Scientist: The target is the carrier domain of bovine mitochondrial acyl carrier protein: EGIKDRVLYVLKLYDKIDPEKLSVNSHFMKDLGLDSLDQVEIIMAMEDEFGFEIPDIDAEKLMCPQEIVDYIADKK

The starting antibody Fv is: VH: QVQLVQSGAEVKKPGASVKVSCKAFGYTRTYYVIHWVRQAPGQGLEWVGWILIRDGTTNYAQKFQGRVTMTRDTSISTAYMELSRLRSDDTAVYYCARLLYLGKYSTIWGQGTMVTVSS VL: DIQMTQSPSSVSASVGDRVTIACRASESVSIRLNWYQQRPGKAPQLLIYAASNLASGVPSRFSGSGSGTDFTLTINSLQPEDFATYYCQQDRHSPYTFGGGTKLEIK

Colleague: Every structure here is predicted, and every outcome is computed from those structures rather than measured.

Scientist: Numbering sequentially along each chain, what does VH R29S + VL R32K do?

Colleague: It ranks lower than the starting parent. VH Arg29 forms salt bridges with target Glu47, Glu53 and Asp56, and VL Arg32 with target Asp15 and Glu41. Serine removes one charge, and lysine offers fewer hydrogen bonds than arginine. Either could matter, but the mutant cannot be placed reliably on the target.

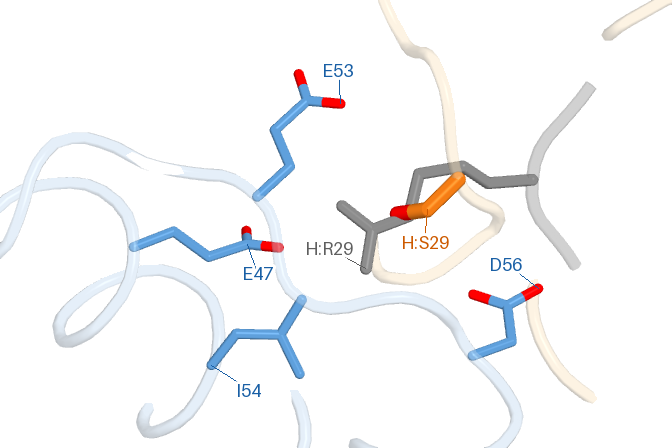
VH R29S is shown with the old side chain gray, the new one orange, and target Glu47, Glu53, Ile54 and Asp56 blue. Each close-up shows one of several predicted models, with close polar atoms joined by dashes; a bond that most other predictions lack is treated as absent in the text.

Scientist: What about VH Y31E + VH R54L?

Colleague: That pair is predicted to be very harmful. In the parent, VH Tyr31 hydrogen-bonds to target Gln39 and lies against Val40, Ile43, Asp56, Ala59 and Glu60, while VH Arg54 pairs with that same glutamate. The mutant's position is uncertain, though adding a negative charge and removing a positive one plausibly suits this acidic patch poorly.

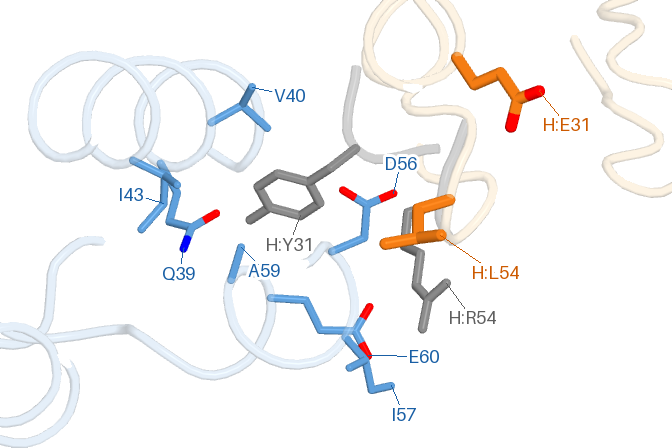
VH Y31E + VH R54L is overlaid on the parent's pose near target Gln39, Val40, Asp56 and Glu60.

Scientist: And VH R54W + VH Y101K?

Colleague: This mutant outperforms in silico and becomes the parent. VH Trp54 rests against target Asp56 and Glu60, giving up arginine's salt bridge. VH Lys101 only grazes target Tyr14 and Glu41, without tyrosine's hydrogen bond to target Asp15. Elsewhere, several hydrogen bonds disappear, while VH Leu52 and Leu102 reach target Val40 and Ala45, respectively. Better packing may outweigh the polar losses, but neither mutation can be credited alone.

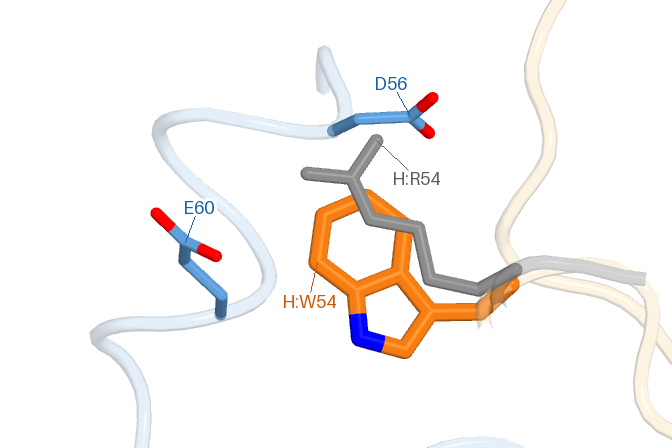
VH R54W appears beside target Asp56 and Glu60, with the old binder overlaid on the new pose.

Scientist: How does VH L102Y fare, in CDR-H3?

Colleague: It is predicted to be helpful and is carried forward. Leucine contacts target Val10, Leu13, Tyr14 and Ala45, whereas tyrosine lies against target Glu41 and Ala45. A ring with a polar tip may suit this partly charged surface, although the contacts alone do not explain the gain.

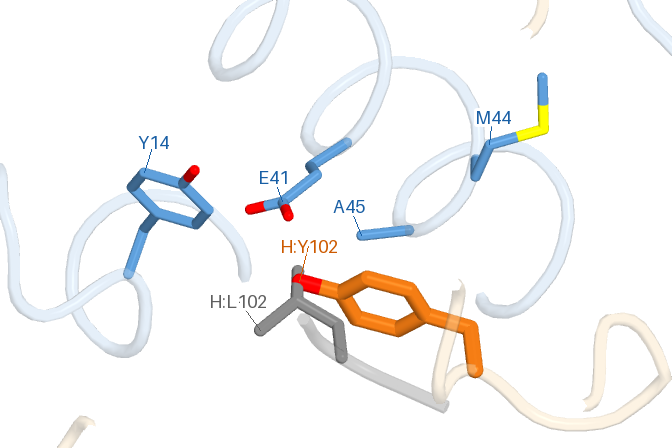
VH L102Y is drawn with target Tyr14, Glu41, Met44 and Ala45, the old binder overlaid on the new pose.

Scientist: What happens with VL H93N?

Colleague: It is predicted to be harmless, ranking about level with the parent, which stays. Neither side chain at this CDR-L3 position holds a steady contact with the target. VH Leu52 loses touch with target Val40 at no apparent cost.

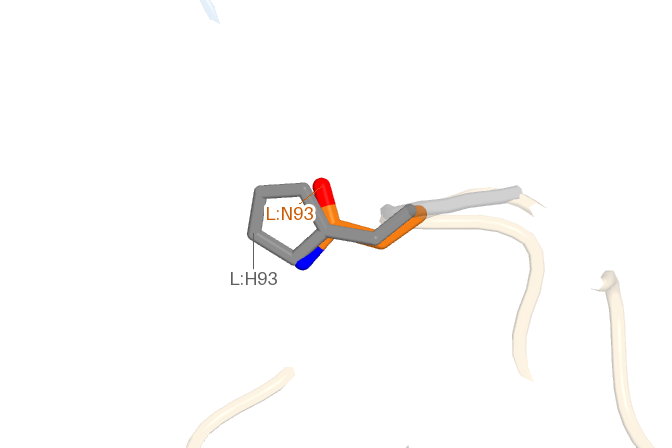
VL H93N is shown with no target residue near enough to draw.

Scientist: And VL R32Y, in CDR-L1?

Colleague: The mutant underperforms in silico. Tyrosine still lies against target Asp15 and Lys16 and hydrogen-bonds to their backbone, but the salt bridges to target Asp15 and Glu41 are gone. VH Tyr102 also leaves target Ala45. Neutral hydrogen bonds seem a poor substitute for arginine's pairing with these acids.

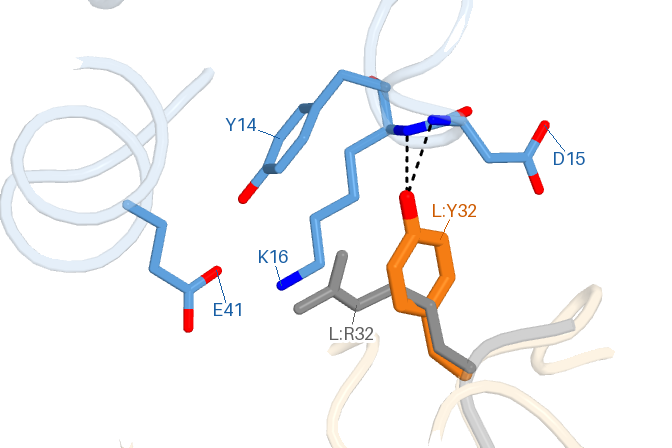
VL R32Y appears with target Tyr14, Asp15, Lys16 and Glu41.

Scientist: What comes of VH W54L + VH Y102R?

Colleague: Together they are predicted to diminish binding. VH Trp54 covers target Asp56, Ile57 and Glu60 and hydrogen-bonds to the glutamate, while leucine merely rests against that residue. VH Arg102 only brushes target Asp48, abandoning tyrosine's contacts with target Glu41 and Ala45. Losing either ring could be responsible, and the added charge finds no salt bridge.

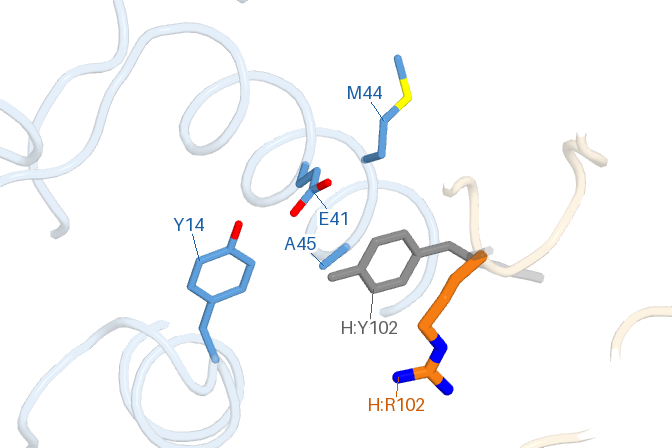
VH Y102R is shown near target Tyr14, Glu41, Met44 and Ala45.

Scientist: How about VH K101G?

Colleague: It ranks lower. Both lysine and glycine make only marginal contact with target Glu41, so the contacts do not explain it. Glycine might loosen CDR-H3, or lysine's charge might help at a distance.

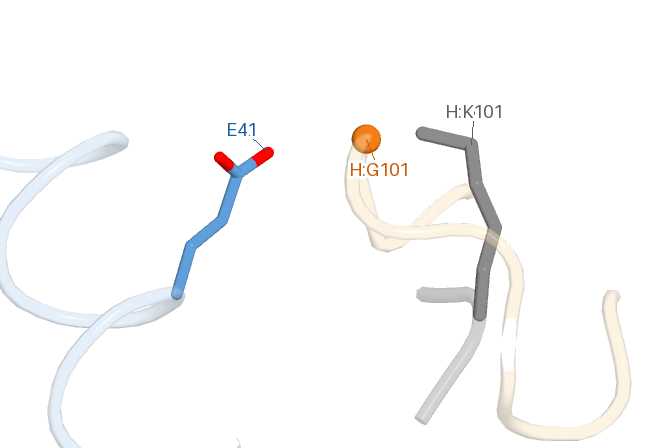
VH K101G is drawn beside target Glu41, with the old binder overlaid on the new pose.

Scientist: What does VL S30G + VL Y96F do?

Colleague: It is predicted to boost binding, and both mutations join the parent. VL Gly30 gives up serine's faint contact with target Asp15, while VL Phe96 sits against target Leu37 as tyrosine does. Dropping a hydroxyl may suit that hydrophobic neighbor, or glycine may let CDR-L1 settle differently. Their effects cannot be separated here.

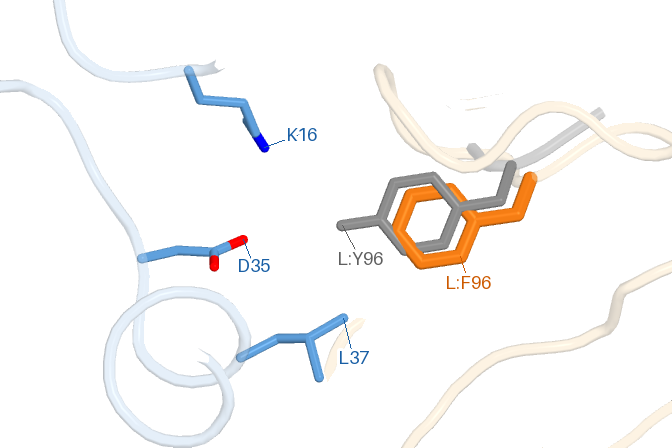
VL Y96F appears with target Lys16, Asp35 and Leu37.

Scientist: And VL R32Y + VL R92Q?

Colleague: This mutant ranks far lower. In the parent, both arginines form salt bridges with target Asp15, and VL Arg32 also pairs with target Glu41. VL Tyr32 keeps contact with the aspartate and bonds to its backbone, but VL Gln92 hardly reaches it. VL Ile31 loses it too, and VH Tyr102 leaves target Glu41. Stripping both positive charges from this acidic patch probably accounts for much of the drop.

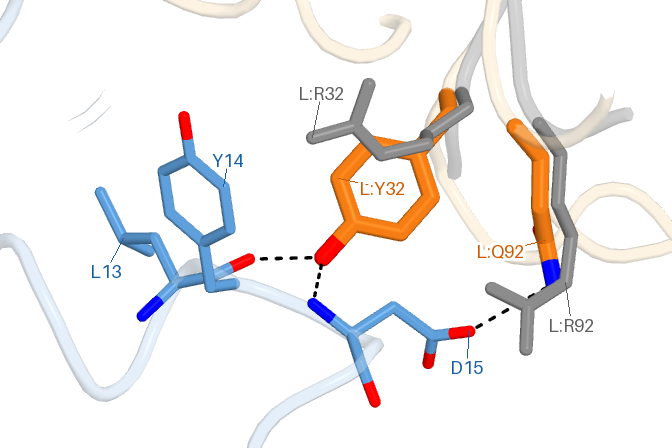
VL R32Y + VL R92Q is shown with target Leu13, Tyr14 and Asp15, the old binder overlaid on the new pose.

Scientist: What about VH G103Q?

Colleague: It ranks about the same, so the parent keeps glycine. Where glycine only skims target Asp48, VH Gln103 and Lys104 now make backbone hydrogen bonds to it. Such bonds may do little more than replace bonds to water.

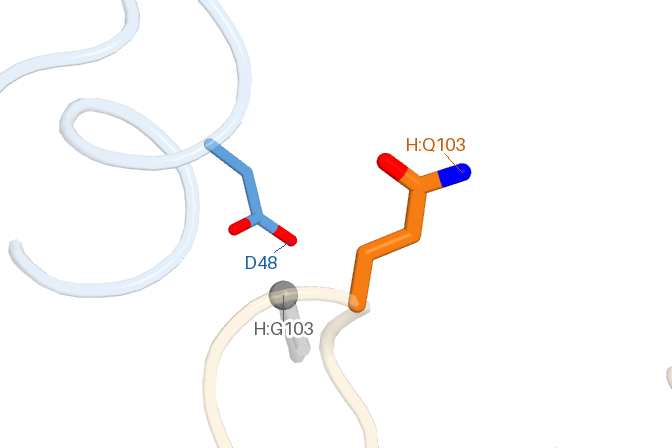
VH G103Q is drawn next to target Asp48.

Scientist: How does VH Y31I fare, in CDR-H1?

Colleague: It is predicted to diminish binding sharply. Isoleucine contacts target Val40, Ile43, Met44 and Asp56, but lacks tyrosine's hydrogen bonds to target Gln39 and Asp56 and its reach to Ala59 and Glu60. VH Trp54 also loses packing, and VL Arg92 its salt bridge. Hydrophobicity alone appears insufficient here.

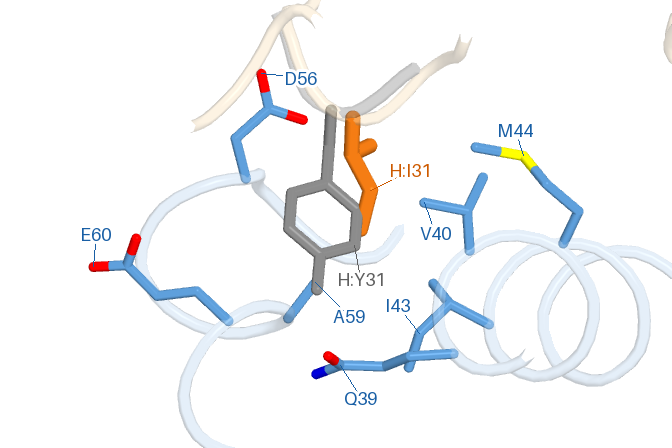
VH Y31I appears among target Gln39, Val40, Ile43, Met44, Asp56, Ala59 and Glu60.

Scientist: And VH Y31N?

Colleague: It also underperforms heavily in silico. Of tyrosine's broad footprint, asparagine retains only contact with target Asp56. Taken with isoleucine and the earlier glutamate pair, this suggests the site favors a large ring and a hydrogen-bonding tip together.

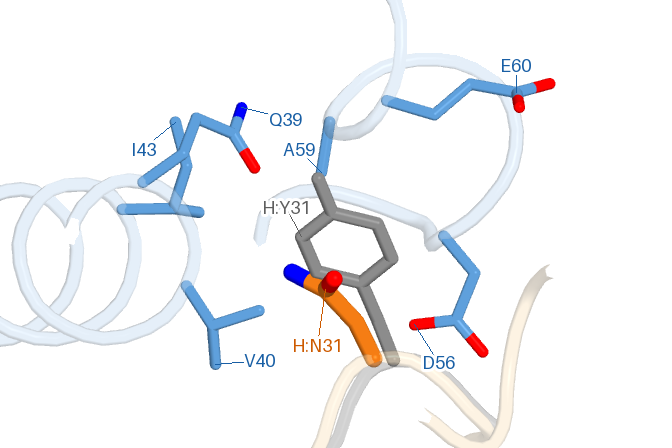
VH Y31N is shown with target Gln39, Val40, Ile43, Asp56, Ala59 and Glu60.

Scientist: What happens with VL R32G?

Colleague: That mutation is predicted to be harmful. Glycine cannot form the salt bridges to target Asp15 and Glu41, and the antibody shifts. VH Tyr27 gains a hydrogen bond to target Glu47, and VH Tyr32 and Arg98 meet target Met44, but VH Tyr31 and Trp54 each lose contacts. VL Arg32 may therefore help set the whole orientation.

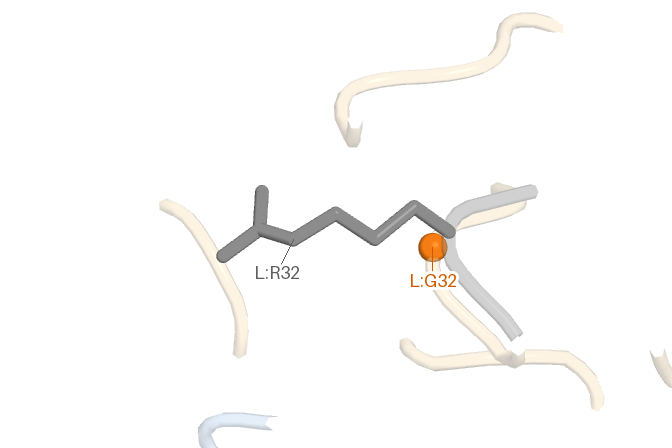
VL R32G is shown with the old binder overlaid on the new pose and no target residue near enough to draw.

Scientist: How about VH G103L + VH Y105F?

Colleague: The pair ranks lower. VH Leu103 now lies against target Ala45, and VH Phe105 against target Met44 and Asp48, where the parent's residues make only glancing contact. Meanwhile, VH Tyr102 leaves target Glu41. The contacts give no clear reason, but the lost hydroxyl or an altered loop shape might offset the new packing.

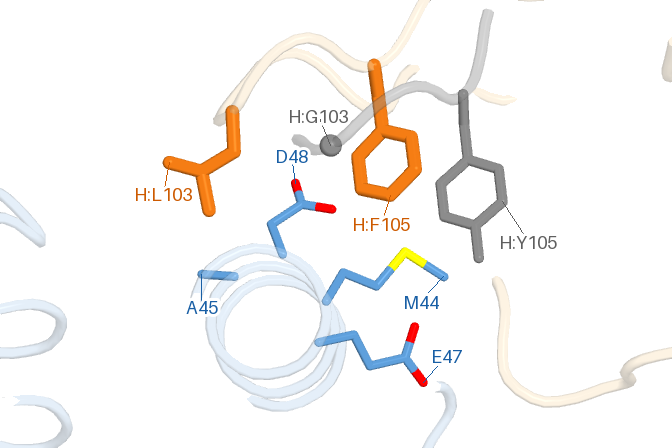
VH G103L + VH Y105F appears with target Met44, Ala45, Glu47 and Asp48.

Scientist: What does VH T30L do?

Colleague: It outperforms in silico and becomes the parent. Leucine keeps the backbone hydrogen bond to target Asp56 but loses the one from threonine's side chain. That bond seems dispensable, though no new contact explains the improvement.

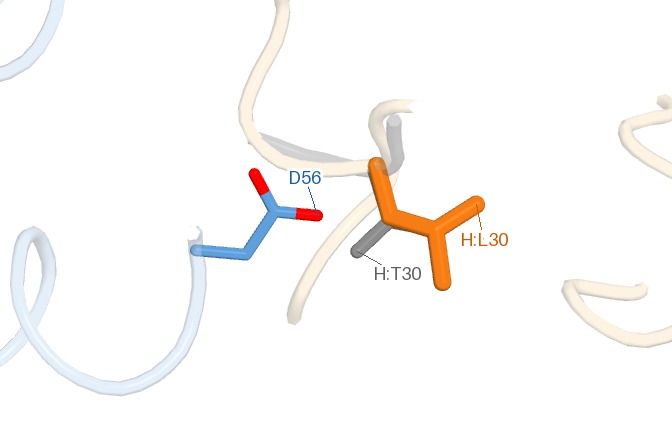
VH T30L is drawn beside target Asp56.

Scientist: And VH R29Y + VL F96L?

Colleague: This combination is predicted to be very harmful. In the parent, VH Arg29 forms salt bridges with target Glu47 and Asp56 and bonds to the backbone of target Ile54, while VL Phe96 covers target Leu37. No dependable placement emerges for the mutant. The same is true of the pair containing VH R29S, which points toward the arginine, though neither mutant isolates it.

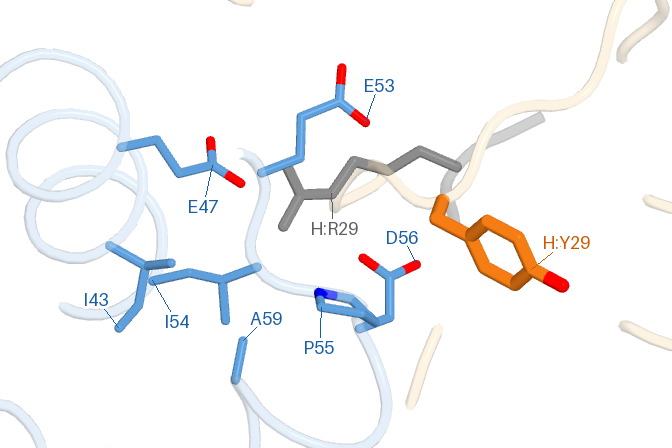
VH R29Y is shown near target Glu47, Glu53, Ile54 and Asp56.

Scientist: What about VH Y32K?

Colleague: It underperforms in silico. Tyrosine only brushes target Val40, whereas lysine lies along target Val40 and Met44 and forms a salt bridge with target Asp56. However, VH Arg29 and Leu30 lose their bonds to that aspartate, and VH Tyr31 its bond to target Gln39. Although VH Tyr27 and Arg29 gain bonds to target Glu53, lysine seems to disrupt a better arrangement by competing for an occupied partner.

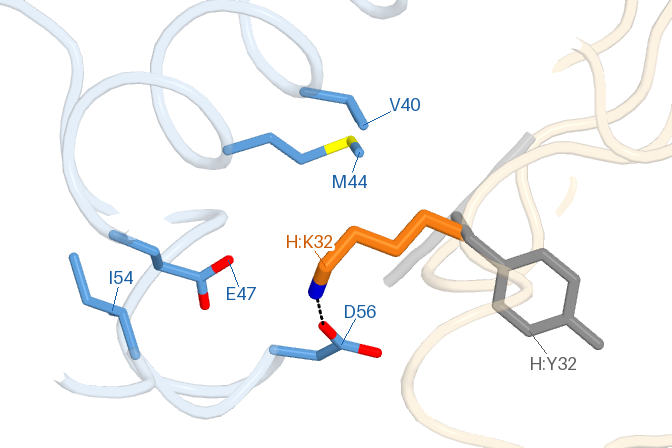
VH Y32K appears with target Val40, Met44, Glu47, Ile54 and Asp56.

Scientist: Which design ranks highest overall?

Colleague: It carries VH T30L + R54W + Y101K + L102Y and VL S30G + Y96F, and ranks far higher than the start, with a confidently predicted interface. Its sequence is: VH: QVQLVQSGAEVKKPGASVKVSCKAFGYTRLYYVIHWVRQAPGQGLEWVGWILIWDGTTNYAQKFQGRVTMTRDTSISTAYMELSRLRSDDTAVYYCARLLKYGKYSTIWGQGTMVTVSS VL: DIQMTQSPSSVSASVGDRVTIACRASESVGIRLNWYQQRPGKAPQLLIYAASNLASGVPSRFSGSGSGTDFTLTINSLQPEDFATYYCQQDRHSPFTFGGGTKLEIK

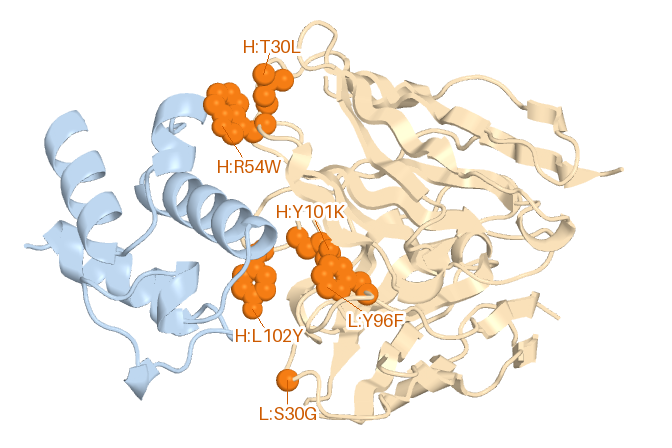
The whole final complex shows the target pale blue, the binder pale orange, and side chains that differ from the start as orange spheres.

Scientist: So what does this target want from a binder?

Colleague: The predictions favor arginines at two acidic patches, with aromatic and hydrophobic packing alongside. VH Arg29 serves target Glu47 and Asp56. VL Arg32 and Arg92 share target Asp15, with the former also reaching target Glu41. The clearest preference is tyrosine at VH 31, spanning target Gln39 and Val40 on one side and Asp56, Ala59 and Glu60 on the other.

Target Leu37 takes nonpolar partners in VH Val33, VH Trp50 and VL Phe96, and target Val40 takes VH Leu52. VH Trp54 covers target Ile57 and Glu60, while VH Tyr105 meets target Met44 and Glu47. VH Leu30 and Tyr102 are each favored on their own, whereas support for VH Trp54 and VL Phe96 comes only from paired mutations.

The predictions disfavor replacing those arginines, shrinking VH Tyr31, putting glycine at VH 101, or adding a lysine that competes for target Asp56. Extra contacts at VH 103 and 105 bring no predicted gain, so a new contact is best weighed against whatever it displaces.